The target was a Sel1 repeat family protein from Leminorella.

Target sequence: MFNVRILSASFLFLFSMHVWPQPLSMDVQLSQMSSQELSALARAGNAEAQYYLGRSAHIAGDNAVAKMWLEAAAKKNNVSAMLLLSDSAYSLTSKDKHRWYEKIAELGDAQGMLFNAMQYEEDGDYRQAYVWYVLTNRVLSEKLTLCKWDAPECYDPTHQGMMEKLSMRLNTEERKAAQVEADVLYRGIFNK

Starting minibinder: MSEDMTLEEQIEYLEKELSKMFEEYKEESKGYSEEEKDELINKVRRKLIKKVYFFAPINKLSEPQRVKLIKKYLKRMEEVLES

Folding the sequences together gives this model.
């Protein structure tokens, strides 16, 4: 009995079956759907569809409908929905904004880190703002190393001017402590 | 429904919104000390970055495209607020 040959034949058959067209990305699929199809998918619990409906309502100024869909998507860790809920139209407290941004950051998403840094700066907590800007800069720099070094569209120091202004509010010891704290956050998020 | 503006049309809308914001803050800054102007510029920079970060996922911008857009608008902000 050729168990190896049986496995080889099955394996080759499965490889032949892998020549299926790649499915469209969720973003493309959703953009091609009617309003009725999107609503059905969102009611079925699809977080991307929920985000699309919430975003559409937000743009149209229907904040009650937007909030309903964005909260549903955010409960399922849709990062765009969590960020959009922090818009002033939804009246979140600073404390609630920090919770959302930290949750996004824990998923490894630099958008949450950046928004948390900006929220600390808005709060006047310049030490924590600096910590979170340092963390953001490290993560974004690592992502951008995939771009060509000298390409002008790939370099990203968009928050660098804010970090420079914040560093003037901290002494050398505070900046060193902030670097250590940012490294602890980084390792807690990525090195588990 | 009337649907999707093109990416170019959505960028144009964003540009108009940001230009209005820069002019409003420039008007507000009349009479500010240099320190108050610096704080205002930092506030405007944060608002600009947030608007682009909300805009980018809605419009499926890559990170390099987002950075290019932010750099373009940071330059415009400086031209308006520091002129």
């Amino acid at each position: 009995m050729f168990n190896v040959r049986i496995l080889s034949a099955s394996f080759l058959f499965l490889f032949s079956m892998h020549v299926w067209p790649q499915p469209l990305s969720m973003d493309v699929q959703l953009s091609q759907m009617s309003s009725q199809e999107l609503s059905a998918l969102a009611r079925a619990g699809n977080a991307e569809a929920q985000y699309y409906l919430g975003r559409s309502a937000h743009i149209a100024g229907d904040n009650a409908v937007a909030k309903m869909w964005l909260e549903a998507a955010a409960k399922k860790n849709n990062v765009s929905a969590m960020l959009l809920l922090s818009d002033s139209a939804y009246s979140l407290t600073s404390k609630d904004k920090h919770r959302w941004y930290e949750k996004i950051a824990e998923l490894g998403d630099a958008q949450g880190m950046l928004f948390n840094a900006m929220q600390y700066e808005e709060d006047g907590d310049y030490r924590q703002a600096y910590v979170w800007y340092v963390l953001t800069n490290r993560v974004l720099s690592e992502k951008l190393t995939l771009c060509k070094w000298d390409a002008p569209e790939c370099y990203d120091p968009t928050h660098q001017g804010m970090m420079e202004k914040l560093s003037m509010r901290l002494n050398t010891e505070e900046r060193k402590a902030a670097q250590v704290e940012a490294d602890v956050l980084y390792r807690g998020i990525f090195n588990k | 429904m009337s649907e999707d503006m093109t990416l170019e049309e959505q960028i144009e809308y964003l540009e108009k919104e940001l230009s209005k914001m820069f002019e409003e803050y420039k008007e507000e800054s009349k009479g500010y000390s240099e320190e108050e102007k610096d704080e205002l510029i930092n506030k405007v920079r944060r608002k600009l970055i947030k608007k682009v970060y909300f805009f980018a996922p809605i419009n499926k911008l890559s990170e390099p495209q987002r950075v290019k857009l932010i750099k373009k608008y940071l330059k415009r902000m400086e031209e308006v607020l520091e002129s």

All structures and binding effects here were predicted by computation, and none was measured in an experiment.

Introduced into this binder, K50A and E63D together were a large predicted setback for binding. In helix 2 of the binder, Lys50 had rested against the target's Phe115 and Met118, while Glu63, in helix 3, only grazed the target's Lys143 and Leu144. After the edits, the binder could no longer be placed with confidence. Lysine has a long hydrocarbon stem that alanine lacks, so lost packing was a plausible cause, though the two edits were not separated.

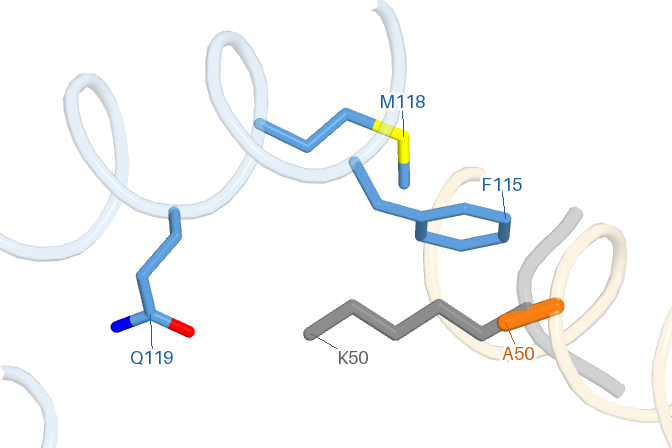
K50A beside the target's Phe115, Met118 and Gln119, with the old side chain in gray, the new one in orange and target residues in blue. The close-ups each come from a single predicted structure, whose polar contacts are dashed; a bond that most other predictions lack is treated as absent in the text.

Seemingly, the R45L variant's predicted affinity was lower than that of the running best, still the starting design. Arginine and leucine at this helix 2 position both packed against the target's Met162. The pose shifted, however, and the binder's Val67 came away from the target's Asp156. Leucine's short, branched shape may have fitted less well, although the local contacts did not explain the loss.

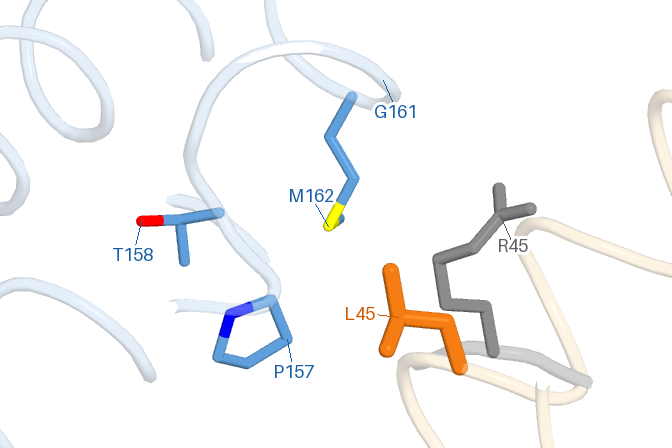
R45L with the target's Pro157, Thr158, Gly161 and Met162.

With K71E, predicted affinity stayed about level with the running best. Lys71, in binder helix 3, had leaned on the target's Pro157, which glutamate only brushed. Elsewhere, the binder's Asn42 gained a hydrogen bond to the target's Lys165. Either these changes offset each other or the proline contact mattered little, and the edit was not kept.

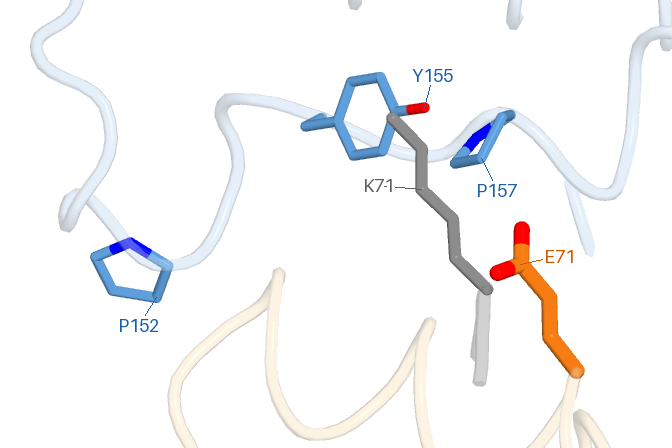
K71E with the target's Pro152, Tyr155 and Pro157.

Against the target, E39K, R46Q and L74R made for a worse binder in the prediction. In binder helix 2, Glu39 had formed a salt bridge with the target's Arg169, whereas lysine found no lasting partner. The binder's Arg46 had packed against the target's Met118, Glu121 and Met162 and paired its charge with Glu121 and Glu122. Glutamine kept the Met118 contact and hydrogen-bonded to Glu121, but had no charge to offer. Position 74, in helix 3, stayed marginal. I suspected the lost salt bridges, without being able to blame one edit.

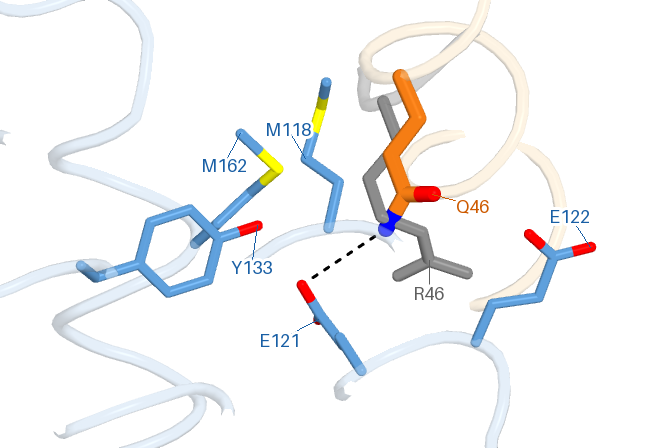
R46Q with the target's Met118, Glu121, Glu122, Tyr133 and Met162.

I'd call E39L with L74P a predicted loser for binding the target. The binder's Leu39 gave up the salt bridge and merely skimmed the target's Tyr126 and Arg169. Pro74 made no stable contact, and proline can also disrupt a helix. The pose moved, bringing the binder's Phe55 onto the target's His58 and Ile59 while separating binder Ile58 from target Arg55 and binder Val67 from target Asp156. Either edit could have been responsible.

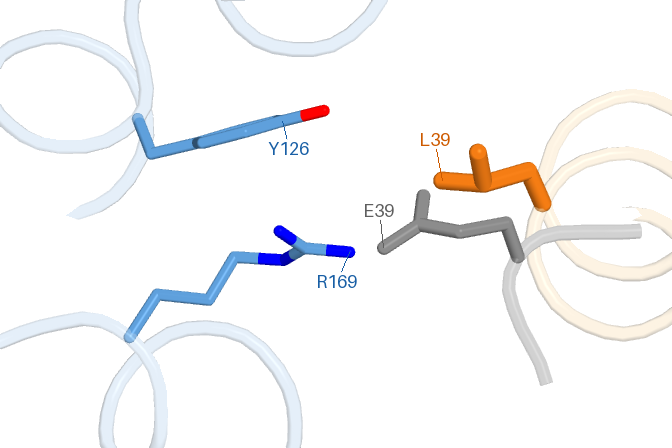
E39L with the target's Tyr126 and Arg169.

For R46H, I70A and L74I, the computed effect on binding was unfavorable. The binder's His46 still reached the target's Met118 and hydrogen-bonded to Glu121 and Glu122, but histidine is mostly uncharged and formed no salt bridges. In binder helix 3, Ala70 lost isoleucine's packing against the target's Thr158, and Ile74 had no steady partner. In the shifted pose, the binder's Lys50 paired with the target's Glu122, which evidently did not make up for the combined losses.

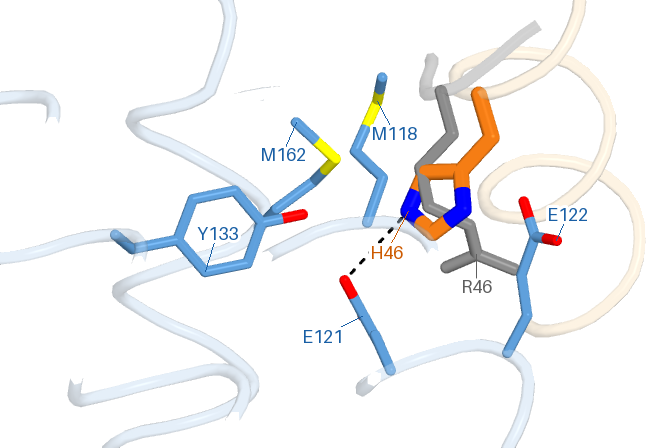
R46H with the target's Met118, Glu121, Glu122, Tyr133 and Met162.

Introduced together into helix 2, R45N, I49M and I58V were a predicted setback for binding. The binder's Asn45 still met the target's Met162, and Met49 extended isoleucine's contact with the target's Met118 to Asp156 and Thr158. The shorter Val58, though, lost hold of the target's Tyr51 and Arg55. As the pose changed, the binder's Tyr53 also left the target's Gln111 and Phe115. Extra reach in one place apparently failed to repay packing lost in others.

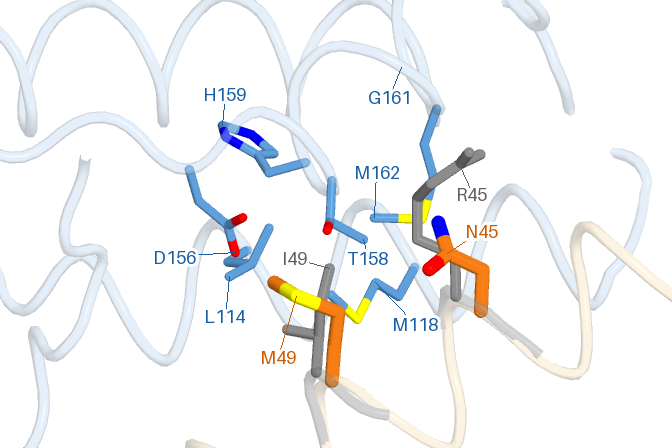
I49M and R45N with the target's Leu114, Met118, Asp156, Thr158, His159, Gly161 and Met162.

The variant with K50P, I58D and V67E seemed, by prediction, to have lower affinity than the running best. Pro50 put a helix breaker into binder helix 2 and kept the target's Phe115 but not Met118. The binder's Asp58 gained a salt bridge to the target's Arg55, yet sat near the target's negative Asp27. Likewise, the binder's Glu67 brought a negative charge to the target's Asp156, where valine had packed. The pose shifted as well, and repulsion, helix strain or lost packing could each have contributed.

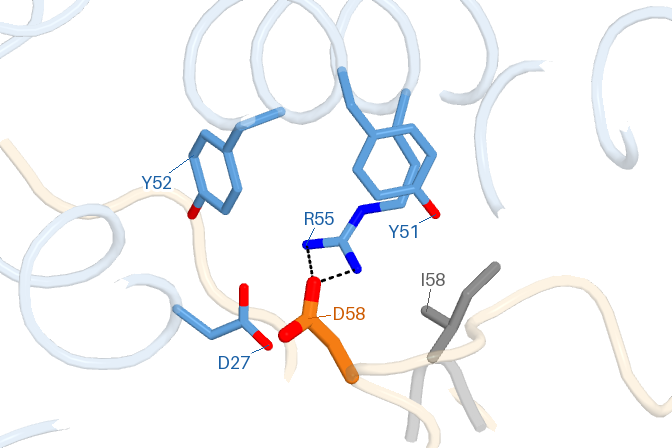
I58D with the target's Asp27, Tyr51, Tyr52 and Arg55, the old binder laid onto the new pose.

With F54L, predicted affinity improved over the running best. Leucine in this helix 2 position packed against the target's Leu83, Leu84 and Phe115, just as phenylalanine had. What changed was the pose: the binder's Phe55 gained the target's His58 and Leu84, and its Asn59 reached the target's Asp27, although binder Ile58 left target Arg55. I inferred that a smaller hydrophobic side chain let its neighbors settle in more comfortably. This design became the running best.

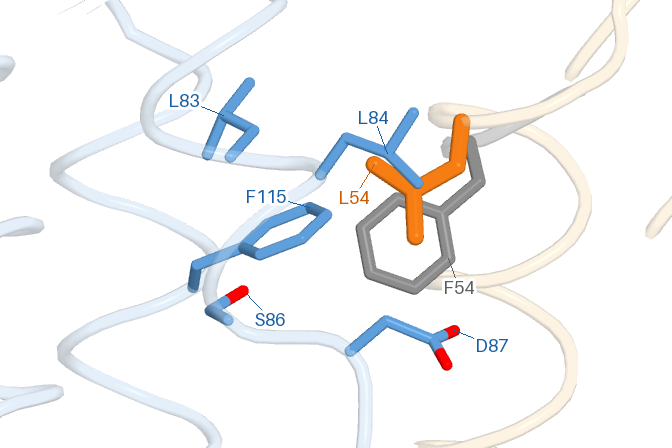
F54L with the target's Leu83, Leu84, Ser86, Asp87 and Phe115.

Against the target, R45M made for an essentially unchanged binder in the model. Methionine kept the packing against the target's Met162, despite a shift in pose. Like arginine, it is long and unbranched, so shape may have mattered more than charge here, although leucine had been tried on a different background. The edit was not carried forward.

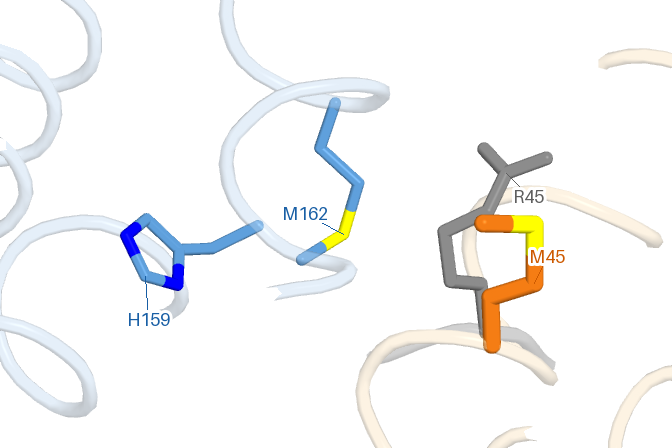
R45M with the target's His159 and Met162.

I'd call S19A with E63V a predicted winner for binding the target. Position 19, in binder helix 1, had no steady contact before or after. Position 63 went from brushing the target's Leu140 to brushing its Leu144. The pose adjusted so that the binder's Ile49 gained the target's Met162, while its Arg46 stopped packing against the target's Glu122. Alanine favors helices, and valine removed a charge near the target's leucines, but these faint contacts did not establish a cause. Both edits joined F54L in the running best.

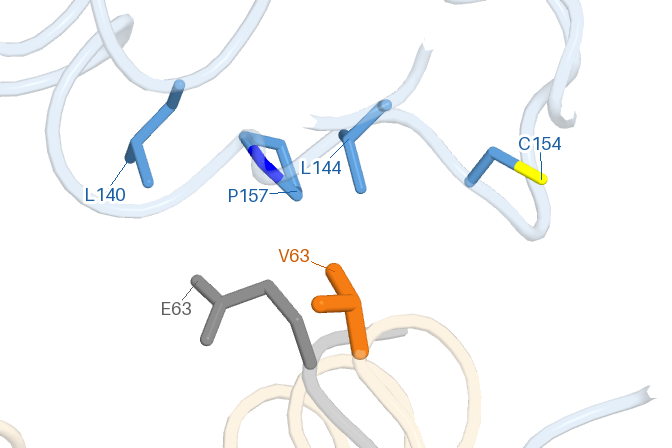
E63V with the target's Leu140, Leu144, Cys154 and Pro157.

For D38E, the computed effect on binding was about neutral. In the running best, Asp38 of binder helix 2 only grazed the target's Lys165, and glutamate did the same. A longer arm with the same charge appeared to add nothing, so aspartate stayed.

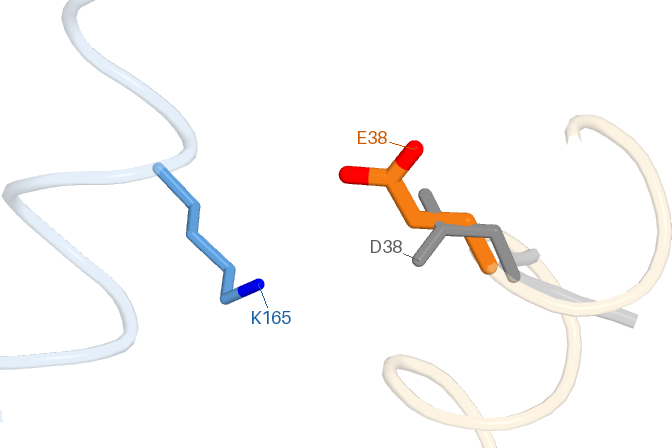
D38E with the target's Lys165.

Introduced into this binder, D4N and Y53F were a setback for predicted binding. Asp4, in the binder's opening loop, had lightly touched the target's Ser31 and Tyr52. Asparagine packed against that tyrosine and hydrogen-bonded to the backbone of the target's Met33. In binder helix 2, Phe53 kept the target's Gln111 and Phe115 but lost Leu114. The pose shifted, parting binder Asn42 from target Lys165 and binder Ile49 from target Met162. Those losses may have outweighed the new loop contacts.

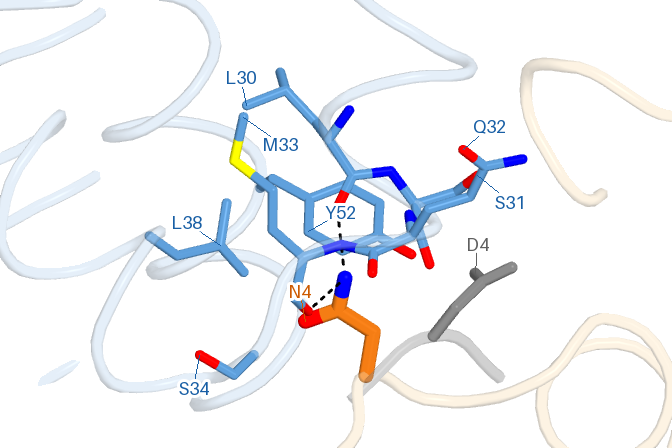
D4N with the target's Leu30, Ser31, Gln32, Met33, Ser34, Leu38 and Tyr52.

Seemingly, the predicted affinity of Y53F alone was also lower than that of the running best. The binder's Phe53 again held the target's Gln111 and Phe115 without Leu114. Removing tyrosine's hydroxyl was therefore enough to hurt on this background, perhaps by changing how the ring sat, since no hydrogen bond from it had been evident.

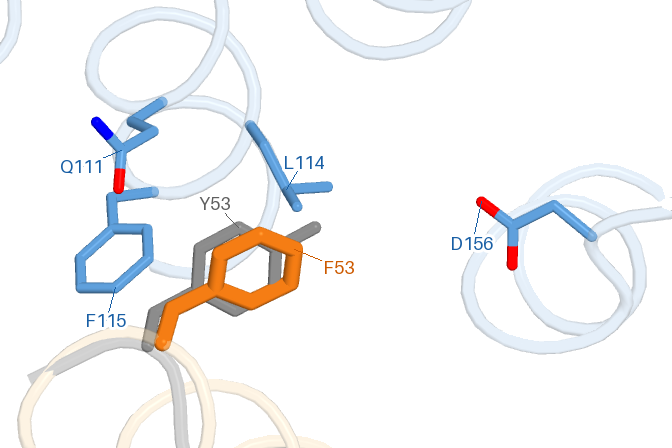
Y53F with the target's Gln111, Leu114, Phe115 and Asp156.

With D4N, Y53F and P57I, predicted affinity improved greatly over the running best. Pro57, in binder helix 2, had made no steady contact, whereas isoleucine packed against the target's Ser80 and Leu83. In the new pose, the binder's Phe53 lay on the target's Leu114 and Phe115, and its Asn4 had no stable partner. The binder's Ile58 gained a backbone hydrogen bond to the target's Arg55 and packed against the target's Ile59, which the binder's Met5 and Tyr13 had left. Because D4N and Y53F had lost as a pair, P57I made the difference, probably by adding hydrophobic contact and letting the helix run more regularly. All three edits were kept.

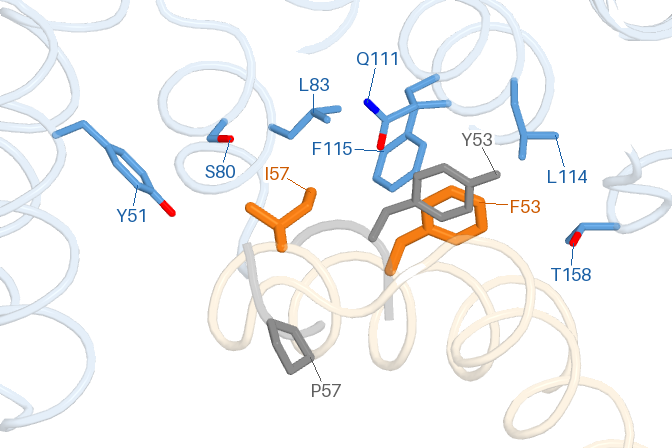
Y53F and P57I with the target's Tyr51, Ser80, Leu83, Gln111, Leu114, Phe115 and Thr158.

That design was the overall best, predicted to bind far better than the start and with a confidently modelled interface. It carried D4N, S19A, Y53F, F54L, P57I and E63V.

Final sequence: MSENMTLEEQIEYLEKELAKMFEEYKEESKGYSEEEKDELINKVRRKLIKKVFLFAIINKLSVPQRVKLIKKYLKRMEEVLES

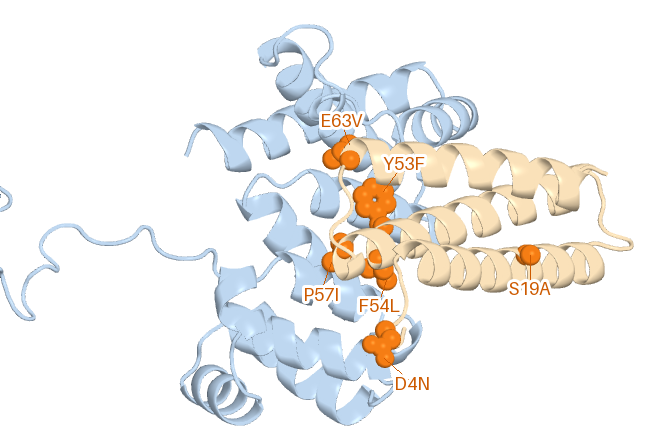
The whole final complex, with the target in pale blue, the binder in pale orange and side chains that differ from the start as orange spheres.

So what did this target want? The predictions favored a binder whose helix 2 covered the target's Leu83, Leu84, Leu114, Phe115 and Met118 with hydrophobic side chains. That meant isoleucine at binder positions 49, 57 and 58, leucine over phenylalanine at 54, and lysine's long stem at 50. Position 53 carried an aromatic ring, with phenylalanine succeeding only alongside Ile57. Binder position 45 accepted a long, unbranched side chain against the target's Met162.

Around that core, the predictions favored matched charges, with the binder's Arg46 facing the target's Glu121 and Glu122, and an acid at binder position 38 near the target's Lys165. In helix 3, the binder's Val63, Val67 and Ile70 covered the target's loop from Asp156 to Thr158. The things to avoid, judged largely from combined edits, were prolines in the helices at the interface, smaller side chains at binder positions 50, 58 and 70, loss of the binder's charges at 39 and 46, and acids placed beside the target's Asp27 or Asp156.